The starting design is an 83-residue minibinder whose two helices lie across the helices of an archaeal histone family protein, with the connecting loop running alongside a target loop.

Target: MPQQRKTHIIPRAPVARILLRAGAERVSKDAVSTFSEVLQELGEQIAQKASRIARHSGRKTVHEEDIKLAAK

Starting binder: SKELKRLKKIIRKVLAERIADIAKSFIKNYKKKKKEAGEDDEGGEITAEEAREGAKEAGKENAEELAKAVVKALKEEEKKKKS

Folding the sequences together gives this model.
């Protein structure tokens, strides 16, 4: 089993394989890292925005509508 | 703050589960842009700059499905707490 990385939220080595399986011919190591970083940033932005929407609505708990609005 | 940490953890898990679909969107768009720009015989190596722009675009295209998956994960977590 050549690939057993579980140390990152979005592991880099599986991302390279996933990109190649999606049809990429060649992907730089920096491109793999950047792809992962951008997606992680997107996820954190959605979380922060959904939390703000819930707070502005007077709630401590994030609801479905907060997440949907945060993802737009 | 505890709610934000919980939400971040769920989103990270969902992103890991959906990264293949997002990658498909990215590569589809990348190839379309290269074809429109007069792609050479081999197509070059995907660069970090191309990945940055492409990941933003693919992430935006997949944001609604990501949100649905996150909502589903939150509902499943709540059901476990009530049982």

Both binder helices present mostly hydrophobic side chains, while binder I46 in the loop pairs backbone to backbone with target R26 and S28. All structures and outcomes here are computed predictions, plausible but untested by experiment. Each round modifies the current lead, and its swaps carry forward only if they improve on it.

Round 1 swaps L to F at position 4, I to M at 22 and A to V at 55, which together are expected to hurt. All three keep their partners, and V55 also reaches target L39, but binder E3 loses its hydrogen bond to the target V62 backbone. The new shapes may shift how the binder sits.

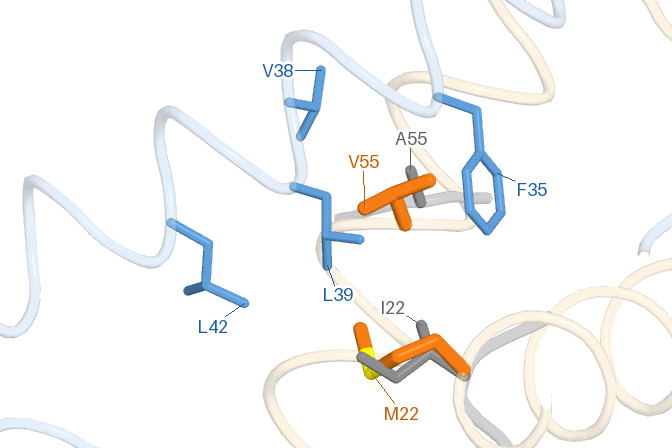
A to V at 55 and I to M at 22 near target F35, V38 and L39, with old side chains gray, new ones orange and target residues blue. These views use one predicted model apiece and draw its polar contacts as dashes; a bond that most other predictions lack is treated as absent in the text.

With L to M at position 15 and F to Y at 26, round 2 is predicted to bind more weakly. Binder M15 settles against target L39, and Y26 retains target L19 and F35. A hydroxyl may be unwelcome in that greasy patch, though the contacts show no clear cause.

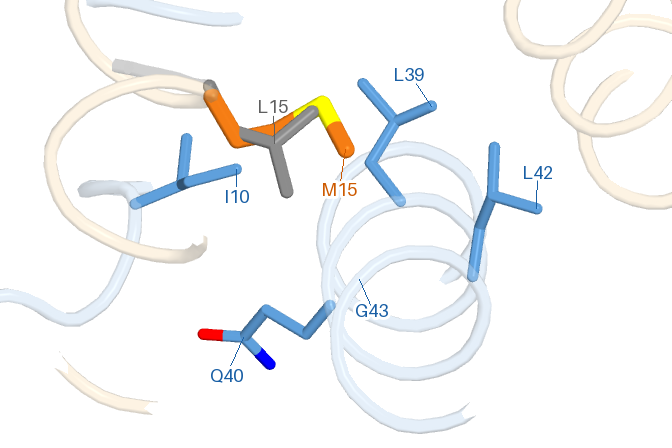
L to M at 15 near target I10, L39 and Q40.

Round 3, R to G at position 12 and K to V at 24, is predicted to be neutral. Glycine gives up most of the contact with target I9 while valine closes on target A22, possibly an even trade.

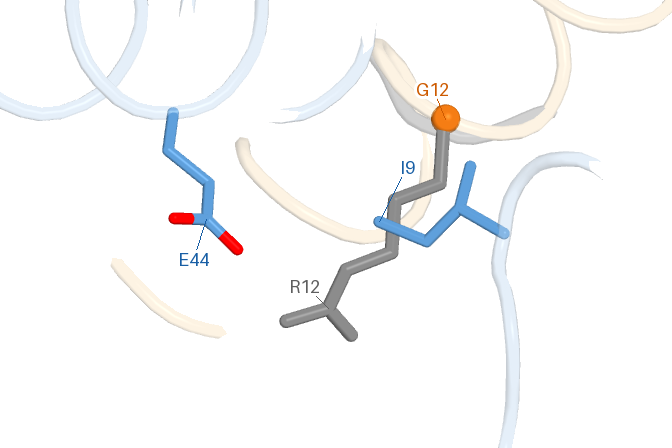
R to G at 12 near target I9 and E44.

Round 4 combines A to I at position 16, I to L at 19 and V to I at 70, with little change expected. Position 19 moves from target I10, F35 and L39 to V15 and I18, while binder I16 takes over target I10. Position 70 stays on target I67. Hydrophobic coverage seems mainly redistributed.

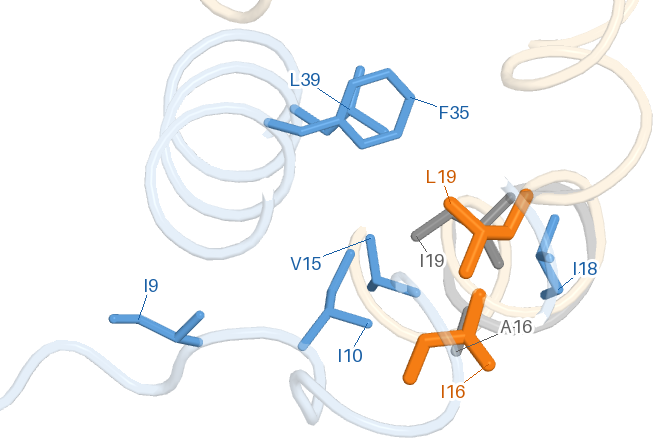
I to L at 19 and A to I at 16 near target I10, V15, I18 and F35.

In round 5, F to E at position 26, A to R at 48 and K to N at 75 are predicted to be strongly deleterious. The binder can no longer be placed reliably. Plausibly, a carboxylate cannot replace the ring against target L19 and F35, but the swaps also remove a salt bridge to target E64 and add bulk beside D30.

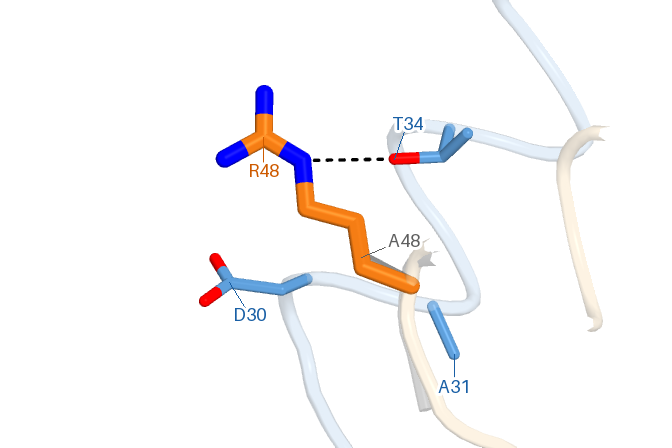
A to R at 48 near target D30, A31 and T34.

Round 6 tries A to I at position 23, R to Q at 52 and L to V at 66, and is expected to hurt badly. Binder I23 extends from target F35 to V15, I18 and L19, and Q52 adds target V38. However, binder K31 loses its hydrogen bond to the target G23 backbone. Isoleucine may be wedging the helix away despite touching more residues.

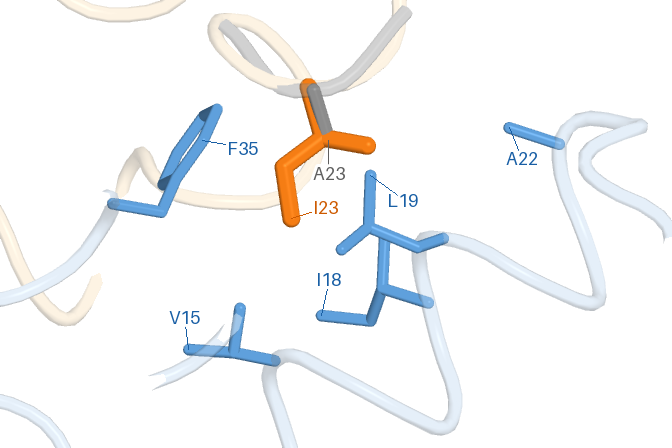
A to I at 23 near target V15, I18, L19 and F35.

Round 7 brings K to Q at position 8, I to V at 27 and A to P at 48, a set predicted to be neutral. Binder Q8 hydrogen-bonds to target E44 and P48 adds target A31, while the shorter V27 lets go of target L19. These may offset one another.

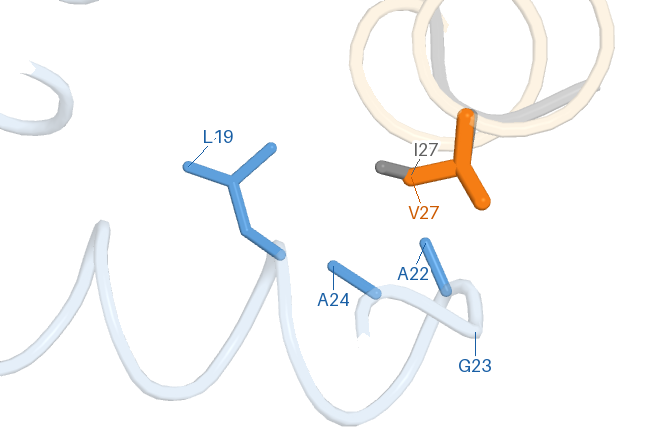
I to V at 27 near target L19, A22, G23 and A24.

Round 8 repeats K to Q at position 8 and A to P at 48, now with E to G at 45, and is predicted to bind more weakly. Binder E45 lies along target R26, V27 and S28, whereas glycine only grazes R26, and binder I46 loses its hydrogen bonds to target S28. Comparison with round 7 suggests that glycine loosens the loop.

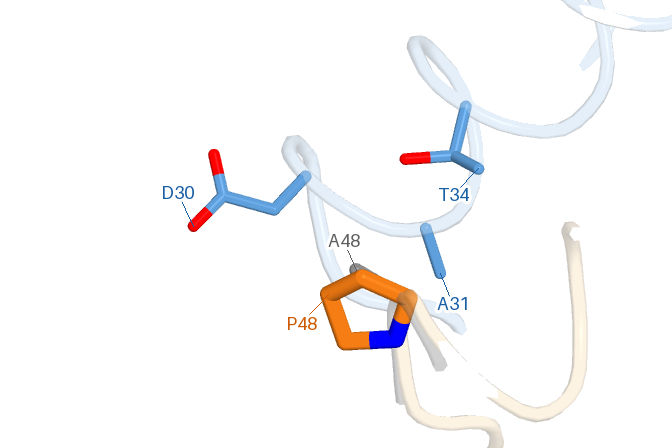
A to P at 48 near target D30, A31 and T34.

For round 9, K to L at position 8 and T to I at 47 are expected to help. Where lysine only skims the surface, binder L8 rests against target E44 and A47, extending the nonpolar face of the first helix. Position 47 remains marginal, so leucine is the likelier contributor, although neither swap is tested alone. This becomes the current lead.

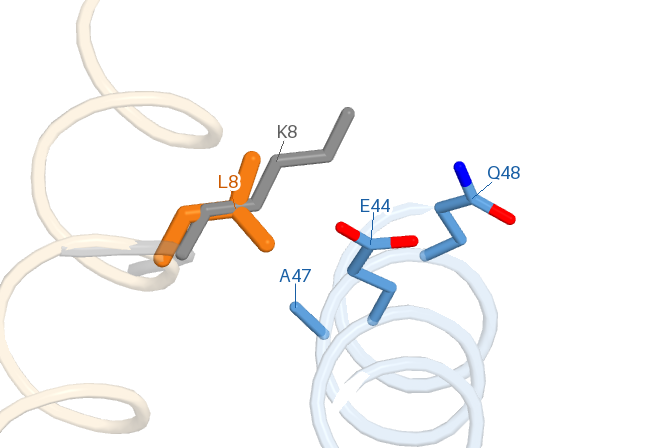
K to L at 8 near target E44, A47 and Q48.

Round 10 swaps I to A at position 27, E to D at 42 and E to G at 45, and is predicted to bind far more weakly. No dependable bound arrangement emerges. Trimming the side chain covering target L19 and A22 to A24, along with the one covering target R26 to S28, probably weakens neighboring anchors at once.

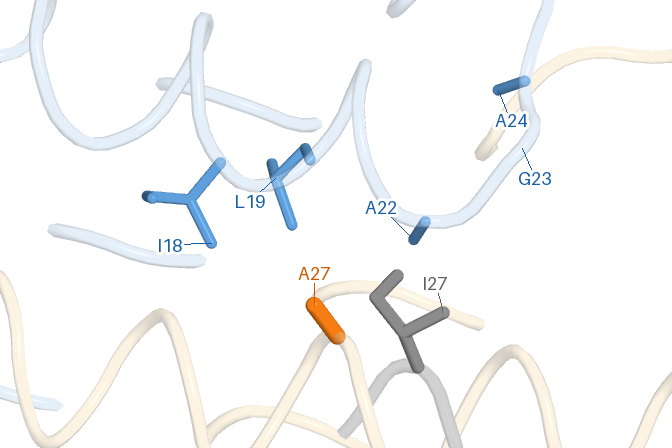
I to A at 27 near target L19, A22 and A24.

In round 11, E to H at position 45 and R to A at 52 are expected to hurt severely. Histidine hardly reaches target R26, losing glutamate's packing and salt bridge, and binder I46 loses its backbone pairing. Alanine also retreats from target T34 and V38. Either swap could be responsible.

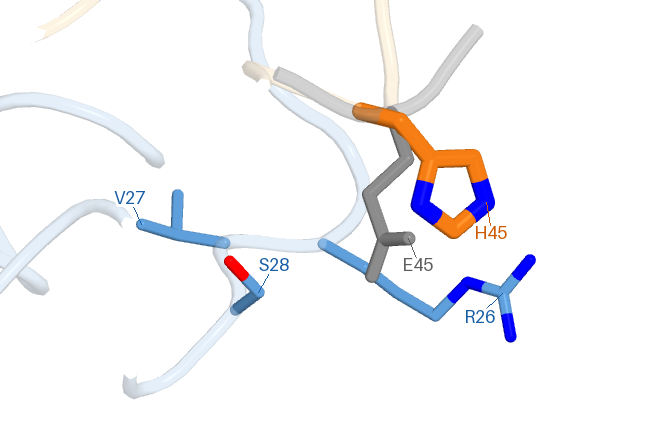
E to H at 45 near target R26, V27 and S28.

Round 12 makes K to I at position 56, G to M at 59 and V to I at 70, and is predicted to be beneficial. Methionine's flexible, nonpolar chain covers target L39 and L42, which glycine scarcely reaches. Binder I56 stays peripheral and I70 keeps target I67. Filling the space at 59 is the likeliest explanation, though it is not isolated. All three swaps join the current lead.

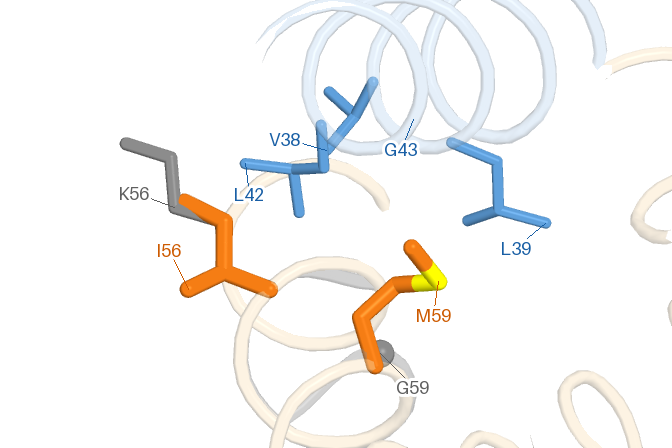
G to M at 59 and K to I at 56 near target V38, L39 and L42.

Round 13, with A to I at position 16, A to G at 55 and V to I at 71, is expected to make little difference. Binder I71 adds target K68, G55 eases off target F35 and V38, and I16 only brushes target I9 and I10.

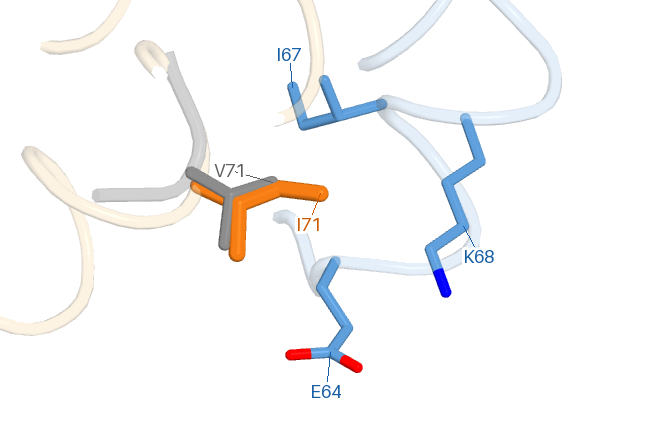
V to I at 71 near target E64, I67 and K68.

Pairing I to V at position 27 with A to G at 51 in round 14 is predicted to be highly deleterious. Valine again loses target L19, as it does without obvious cost in round 7. That casts suspicion on glycine, which removes a methyl group seated against target A31 and T34 and may destabilize the second helix.

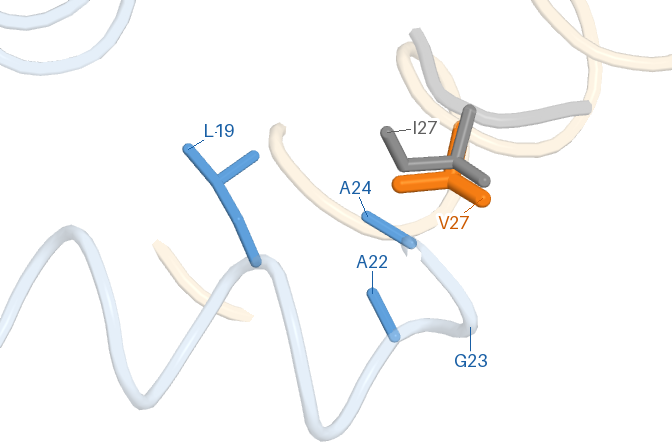
I to V at 27 beside target L19 and A22 to A24.

Round 15 takes I to V at position 27, G to A at 44 and V to I at 71, and is predicted to be neutral. Target L19 is again released by position 27, and target K68 gained by 71, while binder A44 remains at the fringe of target R26. This strengthens the case against glycine at 51.

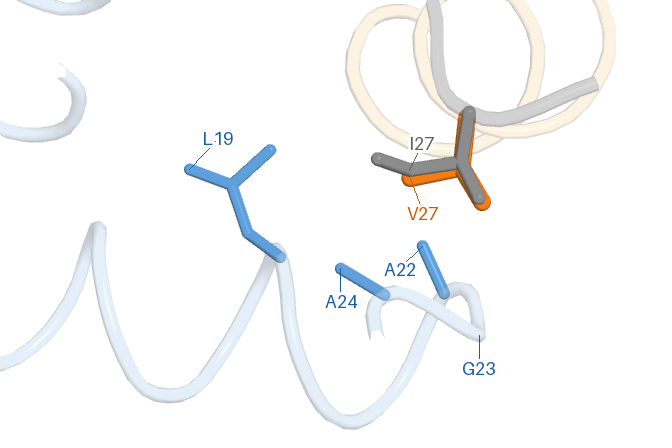
I to V at 27 with target L19, A22, G23 and A24.

In round 16, E to W at position 45 and I to M at 70 leave predicted binding about the same. Tryptophan covers target R26 to S28 as glutamate does, and methionine keeps target I67. Position 45 therefore seems to depend more on packing than on negative charge.

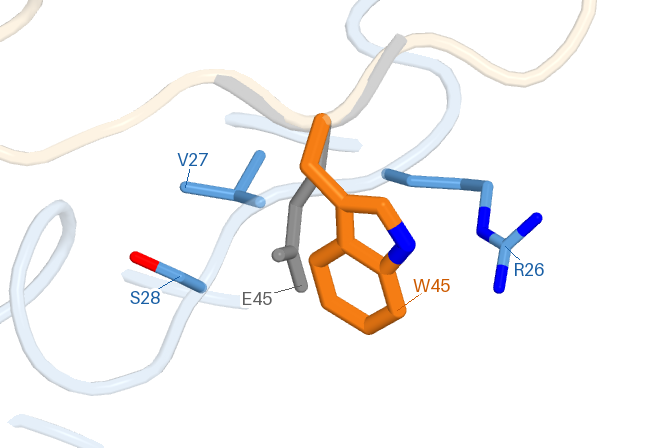
E to W at 45 near target R26, V27 and S28.

Round 17 changes S to H at position 1 and F to V at 26, and is predicted to bind much more weakly. Position 1 has no lasting contact either way. Valine loses target L19 and nearly loses F35, and binder A23 also slips off target F35, so the missing ring is the probable cause.

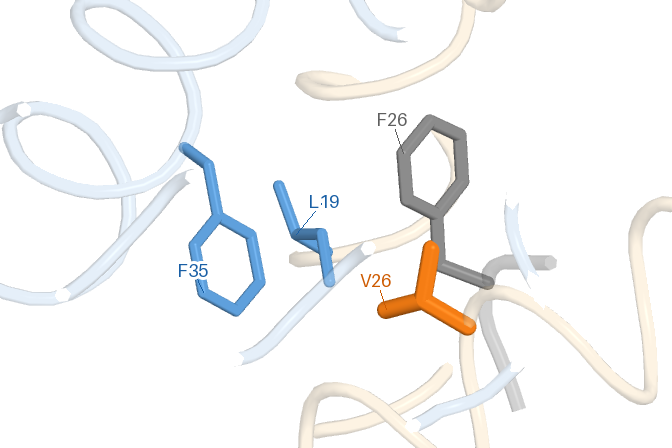
F to V at 26 near target L19 and F35.

Round 18, K to M at position 5 and R to P at 12, is expected neither to help nor to hurt. Position 5 stays off the target, and proline picks up target I9. Proline usually strains a helix, and the contacts do not explain its tolerance here.

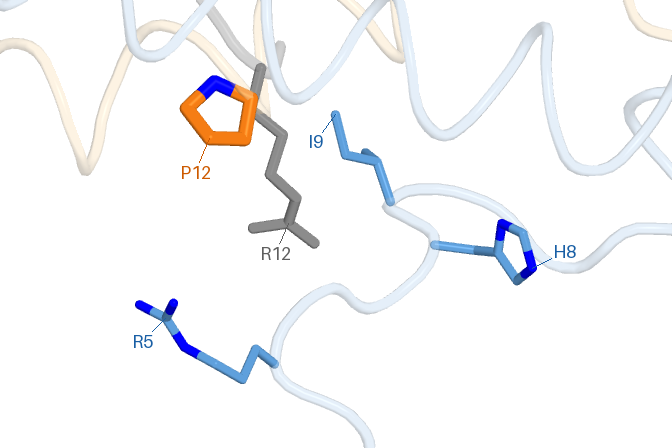
R to P at 12 near target R5, H8 and I9.

The best design overall is the round 12 lead, which carries L8, I47, I56, M59 and I70 and is predicted to bind more tightly than the start.

Final binder: SKELKRLLKIIRKVLAERIADIAKSFIKNYKKKKKEAGEDDEGGEIIAEEAREGAIEAMKENAEELAKAIVKALKEEEKKKKS

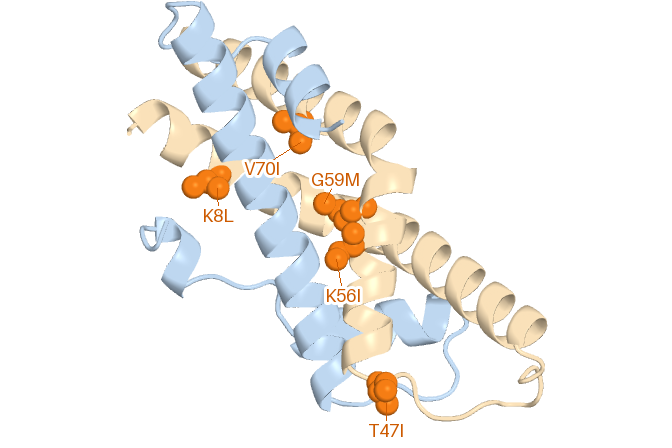
The final complex, with the target pale blue, the binder pale orange and side chains that differ from the start as orange spheres.

For this target, the predictions favor broad hydrophobic coverage around a backbone-paired loop. On the binder's first helix, that means aliphatic residues at 4, 7, 8 and 11 around target A47 and at 19 further along, phenylalanine at 26 against target L19 and F35, and isoleucine or valine at 27. On the second, they favor alanine at 51, methionine at 59 over target L39 and L42, and nonpolar residues at 70 and 71 against target I67, with binder R52 and K75 retained. In the loop, glutamate or tryptophan at 45 lies along target R26 to S28 and preserves the backbone bonds of binder I46.

Since the swaps come in groups, the warnings are inferences: avoid small or polar replacements at binder position 26, extra bulk at 23, alanine at 27, glycine or histidine at 45, and glycine at 51. Added bulk looks most useful where it covers open target surface without disturbing existing hydrogen bonds.